Scientist: The target is a JAB domain-containing protein: MEDMNNHALRDYPLEACGVILKDFTYEPCKNLSNYPKETFILDPAVFIKYDEQIWGIFHSHPGSDQPIPSQDDKVSAAFQEYKFLVGFNMKFFIYWMDEKVDALKFEPFEERHCIVNN

The starting nanobody, numbered sequentially like the target: QVQLQESGGGLVQAGGSLRLSCAASGSSISEYYMGWYRQAPGKQRELVAHSNTDDGTTYADSVKGRFTISRDNAKNTVYLQMNSLKPEDTAVYYCNAWKGIRGFPSDAYWGQGTQVTVSS

A model of the two together, with the target as the first chain:
């Protein structure tokens, strides 16, 4: 979490983003969006480089006291099998598509969420 | 849906210049983020330059000040002007086009690549 938080603080006021690998290391990425203060888009090459090694996706909500996923975050996650983390200033939420209820869930991030599903 | 064809690669002496072209067909490049990537033997493919739909550009630190990405929407073509070339710039250069929804590049298309070789 410190690596993601340091990235978020370094890139403030832009949205920081990166990938979390299945060994739970964080790989920071450039935000390639047209509007990096308001949204993020990962570099397409990251998906070639890491491929099946990606466990999850991180992005920041710069300056947020409660970095919960926005409606746009939820829409983008709806058809992905990744775990998603959003955070700022050491506050993190995890969100994912729960296929059992066909609904996106989110809650405060805890170490118990760090599970690789094969 | 989008086909990309790079051209303009070749052999050049250090300090020289090349201009790469990426001709697109199937859709207008005005709808896409466009980029140039390169891959040297035994290395990972890396971003060289990126052009968003709003005239924003991003460059890798190693090429900043030497390379320039540009577009001609009327010709549906993106360019990479490479100046002050160094042997370390030797690689296969790939053009790519992508759209994005929040978080993810979608509809990512890659060209076949063009070889650039810089001799010392």
């Amino acid at each position: 979490m410190e690596d993601m938080n340091n990235h978020a603080l370094r890139d403030y006021p832009l949205e920081a983003c990166g990938v979390i690998l299945k060994d739970f290391t964080y790989e920071p990425c450039k935000n390639l969006s047209n509007y990096p203060k308001e949204t993020f888009i990962l570099d397409p090459a990251v998906f070639i480089k890491y491929d099946e090694q990606i466990w999850g996706i991180f992005h920041s909500h710069p300056g947020s006291d409660q970095p919960i996923p926005s409606q746009d975050d939820k829409v983008s996650a709806a058809f992905q099998e990744y775990k998603f983390l959003v955070g700022f200033n050491m506050k993190f939420f995890i969100y994912w598509m729960d296929e059992k209820v066909d609904a996106l869930k989110f809650e405060p991030f805890e170490e118990r969420h760090c599970i690789v599903n094969n | 849906q989008v086909q990309l064809q790079e051209s303009g690669g070749g052999l050049v002496q250090a300090g020289g210049s090349l201009r790469l072209s990426c001709a697109a067909s199937g859709s207008s490049i005005s709808e896409y983020y466009m980029g140039w990537y390169r891959q040297a033997p035994g290395k990972q493919r890396e971003l060289v330059a990126h052009s968003n739909t709003d005239d924003g550009t991003t460059y890798a630190d190693s090429v900043k000040g030497r390379f320039t990405i540009s577009r001609d929407n009327a010709k549906n073509t993106v360019y990479l002007q490479m100046n002050s070339l160094k042997p370390e710039d030797t690689a296969v250069y790939y053009c790519n086009a992508w759209k994005g929804i929040r978080g993810f590049p979608s509809d990512a298309y890659w060209g076949q690549g063009t070889q650039v070789t810089v001799s010392s």

Colleague: Every structure and outcome here is a computed prediction, untested by experiment.

Scientist: In the model, does changing the binder's glycine 103 to tryptophan tighten or loosen the complex?

Colleague: It loosens the modelled complex. Gly103, in CDR3, makes backbone-to-backbone hydrogen bonds with the target's Phe40 and Leu42, whereas the mutant has no reliable placement. Glycine's small size or flexibility probably suits that close pairing.

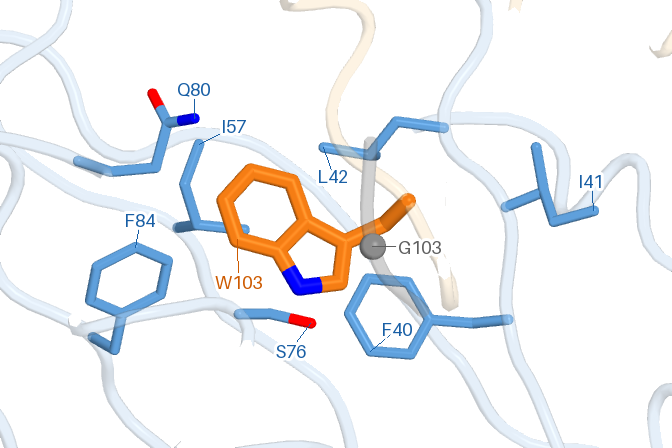
Glycine 103 to tryptophan near target Phe40, Ile41 and Leu42, with the old side chain gray, the new one orange and target residues blue. Here and below, any dashes link polar atoms that lie close in one sampled model; the description keeps to bonds found in a majority of the models.

Scientist: Is the interaction likely to be reinforced by isoleucine 101 to phenylalanine?

Colleague: No, it is likely left as is. This CDR3 isoleucine only grazes the target's Phe40, Ile41 and Ser76. The larger ring rests against Asp72, Val75 and Ser76, but that partly polar surface may offer it little reward. We keep the starting sequence as the working design.

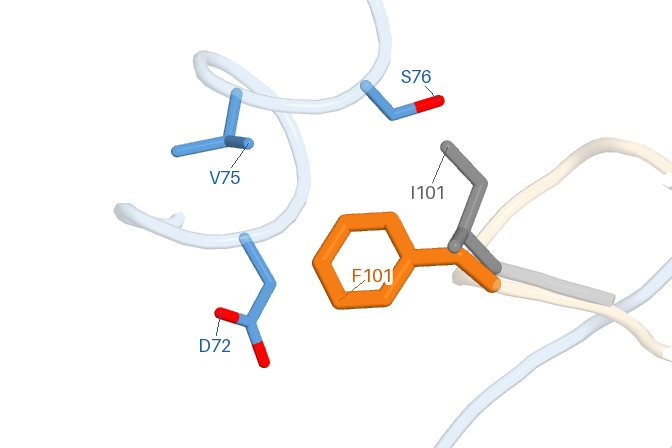
Isoleucine 101 to phenylalanine beside target Asp72, Val75 and Ser76.

Scientist: Say whether tyrosine 33 to tryptophan, together with glycine 103 to serine, raises binding.

Colleague: It doesn't; it lowers predicted binding. Tyr33, in CDR1, lies against the target's Ser33 and Asn34 and hydrogen-bonds to Asn34, including its backbone. Tryptophan lacks tyrosine's hydroxyl, and serine adds a side chain where the backbones pair. The mutant's position is uncertain, and this pair alone can't show which mutation is responsible.

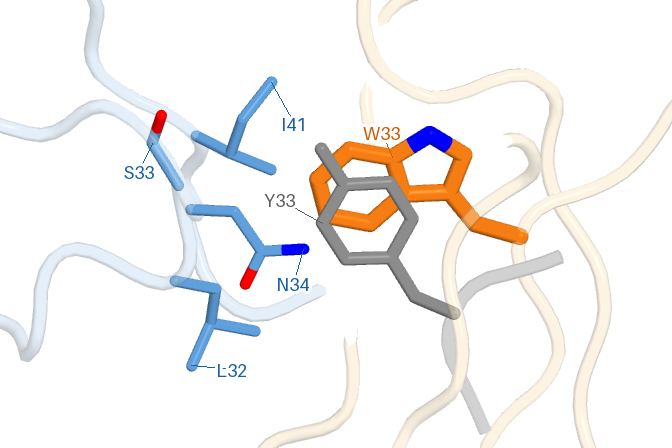
Tyrosine 33 to tryptophan near target Leu32, Ser33, Asn34 and Ile41.

Scientist: Could proline 105 to asparagine give the binder a tighter hold?

Colleague: No, a looser hold is predicted, with no dependable binding geometry. Pro105, in CDR3, nestles against the target's Ile41, Pro44 and Phe47. Asparagine puts a polar amide at this greasy patch and probably gives up the loop shape that proline imposes.

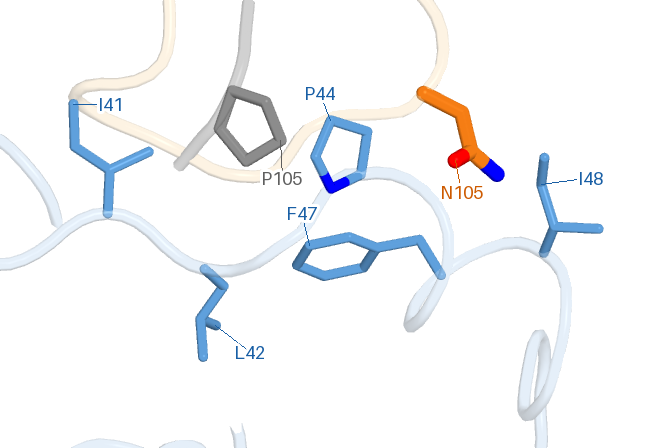
Proline 105 to asparagine, overlaid on the earlier pose, near target Ile41, Pro44 and Phe47.

Scientist: Does asparagine 52 to aspartate tighten or loosen the complex?

Colleague: Neither; the modelled complex is about as tight. Both of these similarly shaped CDR2 side chains touch and hydrogen-bond to the target's Asn34. The binder's His50 loses contact with target Leu32, and its Thr53 loses a hydrogen bond to Asn34, at no evident cost. Asn52 stays.

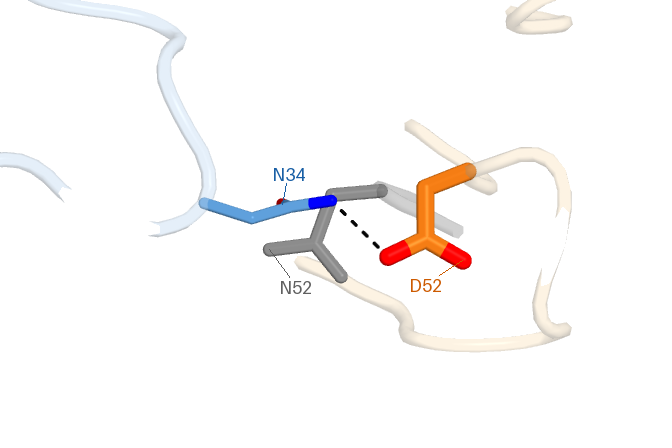
Asparagine 52 to aspartate beside target Asn34.

Scientist: Is glycine 103 to serine, by itself, likely to reinforce the interaction?

Colleague: No, it likely undermines it. The backbone pairing with target Phe40 and Leu42 gives way to an uncertain placement, so even a small side chain seems unwelcome. Serine could therefore account for the earlier double mutant's decline, leaving Trp33's effect unknown.

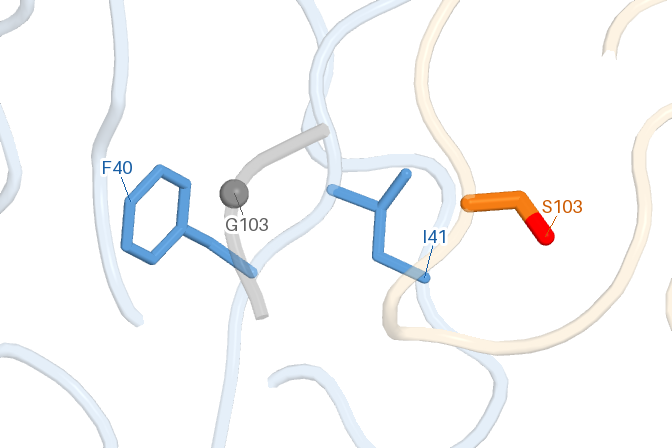
Glycine 103 to serine, overlaid on the earlier pose, near target Phe40 and Ile41.

Scientist: Say whether tyrosine 33 to isoleucine with phenylalanine 104 to aspartate raises binding.

Colleague: It doesn't; predicted binding falls, and no trustworthy complex emerges. Isoleucine's side chain can't hydrogen-bond to the target's Asn34 as Tyr33 does. Phe104, in CDR3, occupies a pocket formed by target Phe47, Ile57, Gln80, Tyr82 and Phe84, a largely hydrophobic setting where a charge should be costly. Either mutation could be to blame.

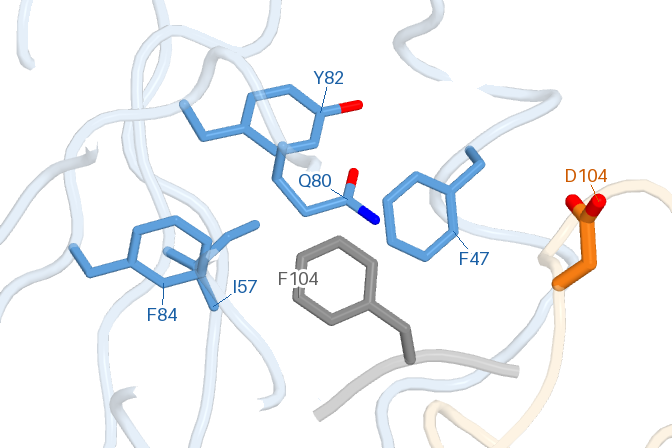
Phenylalanine 104 to aspartate, overlaid on the earlier pose, among target Phe47, Ile57, Gln80, Tyr82 and Phe84.

Scientist: Could alanine 108 to valine give a tighter hold?

Colleague: Yes, a much tighter predicted hold. Ala108, in CDR3, has no consistent contact, while valine reaches Pro44 in a target helix, plausibly extending the hydrophobic interface. The binder's His50 also gains a hydrogen bond to the backbone of target Leu32, and Pro105 meets target Leu42, though Tyr33 gives up a hydrogen bond to Asn34. Val108 joins the working design.

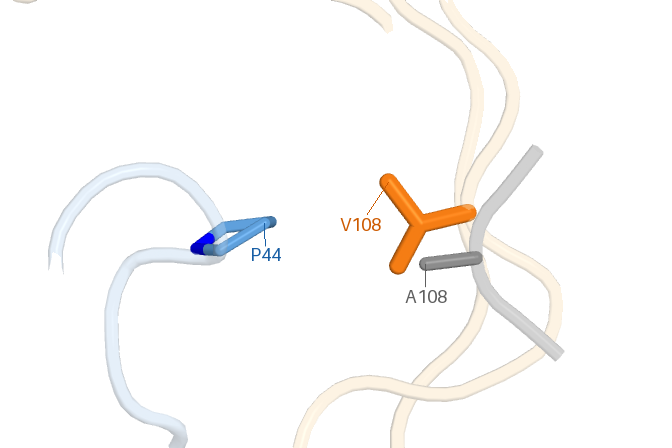
Alanine 108 to valine beside target Pro44.

Scientist: Do glycine 100 to glutamine and proline 105 to glycine together tighten or loosen the complex?

Colleague: They loosen the modelled complex greatly, leaving the binder's position unresolved. Gly100, in CDR3, only brushes the target's Ile41, while Pro105 sits against Leu42, Pro44 and Phe47. Swapping proline for glycine removes nonpolar surface and frees the backbone, and glutamine adds bulk nearby. Their effects can't be separated.

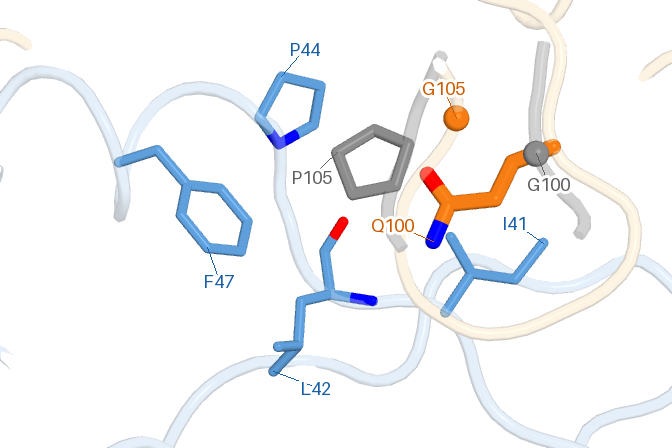
Proline 105 to glycine and glycine 100 to glutamine, overlaid on the earlier pose, near target Ile41, Leu42, Pro44 and Phe47.

Scientist: Is the interaction likely to be reinforced by aspartate 54 to glutamate?

Colleague: Yes, likely reinforced. Asp54, in CDR2, hardly reaches the target loop at Asn34 and Tyr35, while glutamate, a carbon longer, settles against both. The binder's Leu47 and Thr58 also pick up target Leu32, although Pro105 leaves Leu42. A better fit along this loop may explain the gain. The working design now carries Glu54 and Val108.

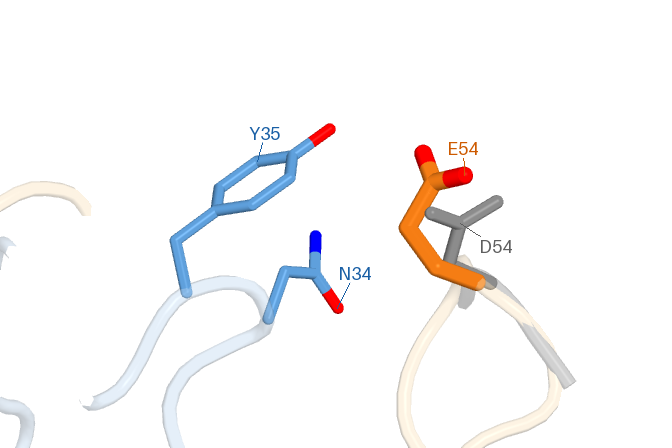
Aspartate 54 to glutamate beside target Asn34 and Tyr35.

Scientist: Say whether proline 105 to leucine raises binding.

Colleague: It doesn't; it lowers predicted binding sharply. Proline lies against the target's Pro44 and Phe47, and the leucine mutant finds no convincing placement. Since leucine is also nonpolar, the position probably needs proline's compact shape or backbone constraint.

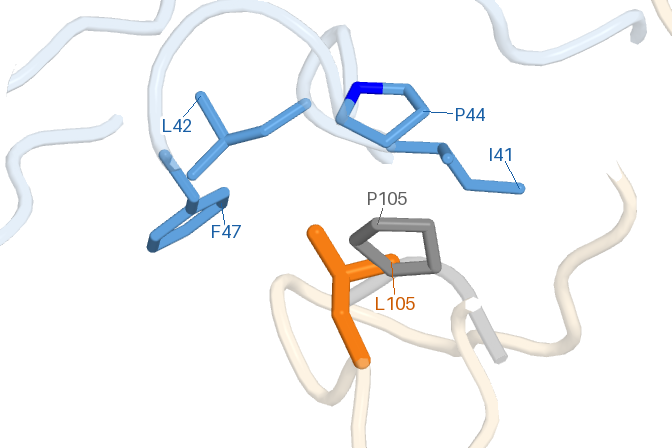
Proline 105 to leucine near target Ile41, Leu42, Pro44 and Phe47.

Scientist: Could phenylalanine 104 to threonine give a tighter hold?

Colleague: No, a far looser hold is expected. The ring touches target Phe47, Gln80, Tyr82 and Phe84, but threonine reaches only Phe47, presumably leaving the pocket underfilled. Elsewhere, the binder's Asn52 and Ile101 gain hydrogen bonds to target Asn34 and Thr39, while its Thr53 and Glu54 lose contacts with Asn34.

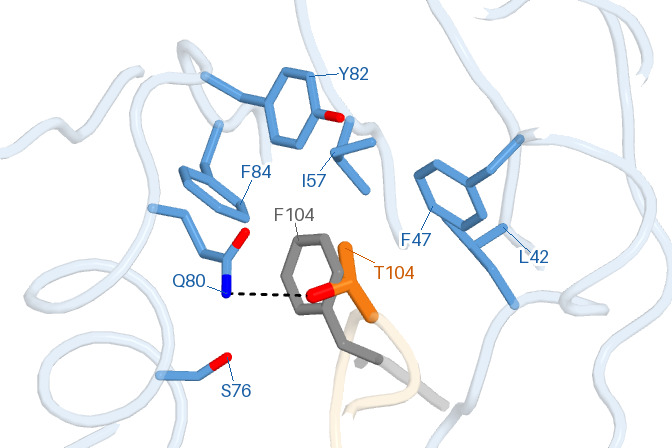
Phenylalanine 104 to threonine among target Phe47, Gln80, Tyr82 and Phe84.

Scientist: Does phenylalanine 104 to leucine tighten or loosen the complex?

Colleague: It loosens the modelled complex, though less than threonine does. Leucine keeps target Phe47, Tyr82 and Phe84 but misses Gln80, and some binder contacts with target Leu32 disappear. The order of phenylalanine, leucine, then threonine suggests that this aromatic pocket rewards hydrophobic volume, and perhaps a ring in particular.

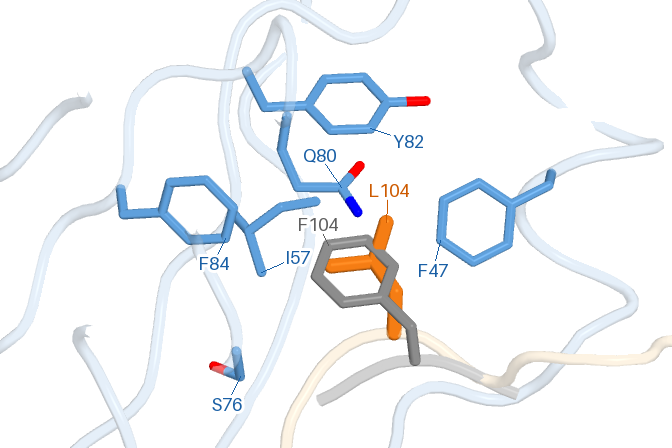
Phenylalanine 104 to leucine among target Phe47, Gln80, Tyr82 and Phe84.

Scientist: Is glutamate 54 to threonine likely to reinforce the interaction?

Colleague: No, it likely leaves it about the same. Threonine still touches the target's Asn34 but not Tyr35. Neither the negative charge nor the Tyr35 contact seems essential, so glutamate's advantage over aspartate is probably more than a matter of length. We keep Glu54.

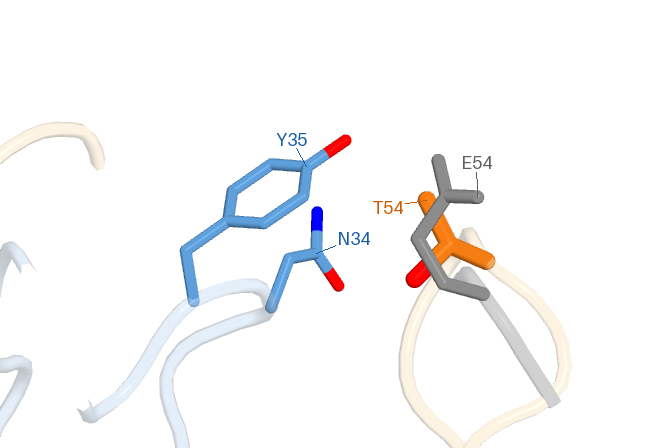
Glutamate 54 to threonine beside target Asn34 and Tyr35.

Scientist: Say whether glycine 103 to phenylalanine raises binding.

Colleague: It doesn't; predicted binding drops. Yet the backbone bonds to target Phe40 and Leu42 survive, the ring meets Phe40, Asp72 and Ser76, and the binder's Arg102 gains a salt bridge with Asp72. Farther off, Tyr33, His50 and Glu54 lose contacts with target Ile41, Leu32 and Tyr35, respectively. The contacts don't clearly explain the drop, but a side chain here may strain the loop or shift the binder.

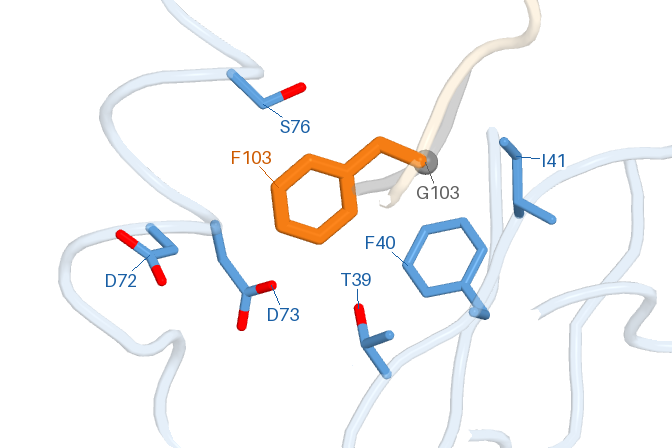
Glycine 103 to phenylalanine near target Phe40, Asp72 and Ser76.

Scientist: Could threonine 58 to isoleucine with tryptophan 98 to phenylalanine give a tighter hold?

Colleague: Yes, a tighter predicted hold, and both are carried forward. In CDR2, Thr58 touches the target's Lys30 and Leu32, while isoleucine touches only Lys30. In CDR3, Phe98 covers the same nonpolar Leu32, Ile41 and Pro44 as tryptophan. The binder's Ile101 gains a backbone hydrogen bond to target Thr39, Tyr33 meets target Ser33 and Pro105 meets Ile41, while Leu47 leaves Leu32. The smaller ring may let CDR3 settle closer, but neither mutation can be credited alone.

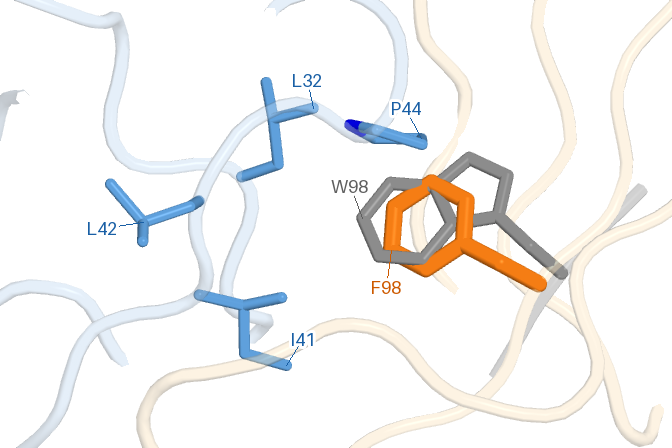
Tryptophan 98 to phenylalanine near target Leu32, Ile41, Leu42 and Pro44.

Scientist: Which design is best overall?

Colleague: The one with Glu54, Ile58, Phe98 and Val108. It is predicted to bind far better than the start, with a confidently modelled interface: QVQLQESGGGLVQAGGSLRLSCAASGSSISEYYMGWYRQAPGKQRELVAHSNTEDGTIYADSVKGRFTISRDNAKNTVYLQMNSLKPEDTAVYYCNAFKGIRGFPSDVYWGQGTQVTVSS

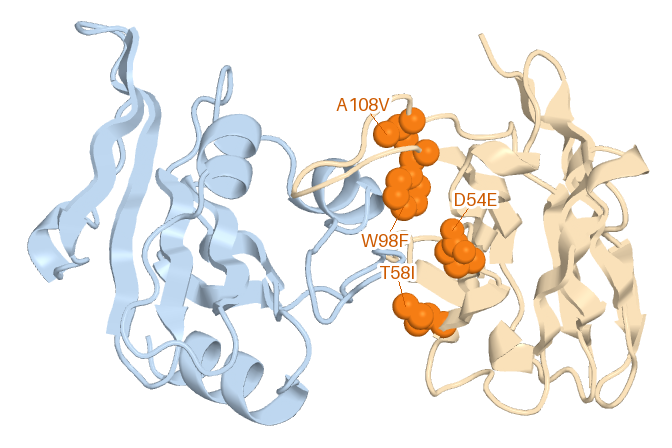
The final complex, with the target pale blue, the binder pale orange and side chains that differ from the start as orange spheres.

Scientist: So what does this target want from a binder?

Colleague: The predictions favor an intact CDR3 core: glycine at 103 for backbone pairing with target Phe40 and Leu42, phenylalanine at 104 for the pocket around Phe47, Tyr82 and Phe84, and proline at 105 for the hydrophobic patch beside it. Arg102 forms salt bridges with target Glu15 and Asp73, though no mutant tests it. Valine at 108, reaching target Pro44, gives the largest gain, and Phe98 with Ile58 helps as a pair.

Around the target's Asn34, the binder's Tyr33, Asn52 and Thr53 supply polar partners, and position 54 does well with glutamate or threonine. In the framework, also unvaried, Tyr37 hydrogen-bonds to target Asp43 and Trp110 lies along the neighboring helix. The predictions argue against adding a side chain at 103, putting a smaller or polar one at 104, or replacing Pro105, and extra contacts alone are no assurance of a better design.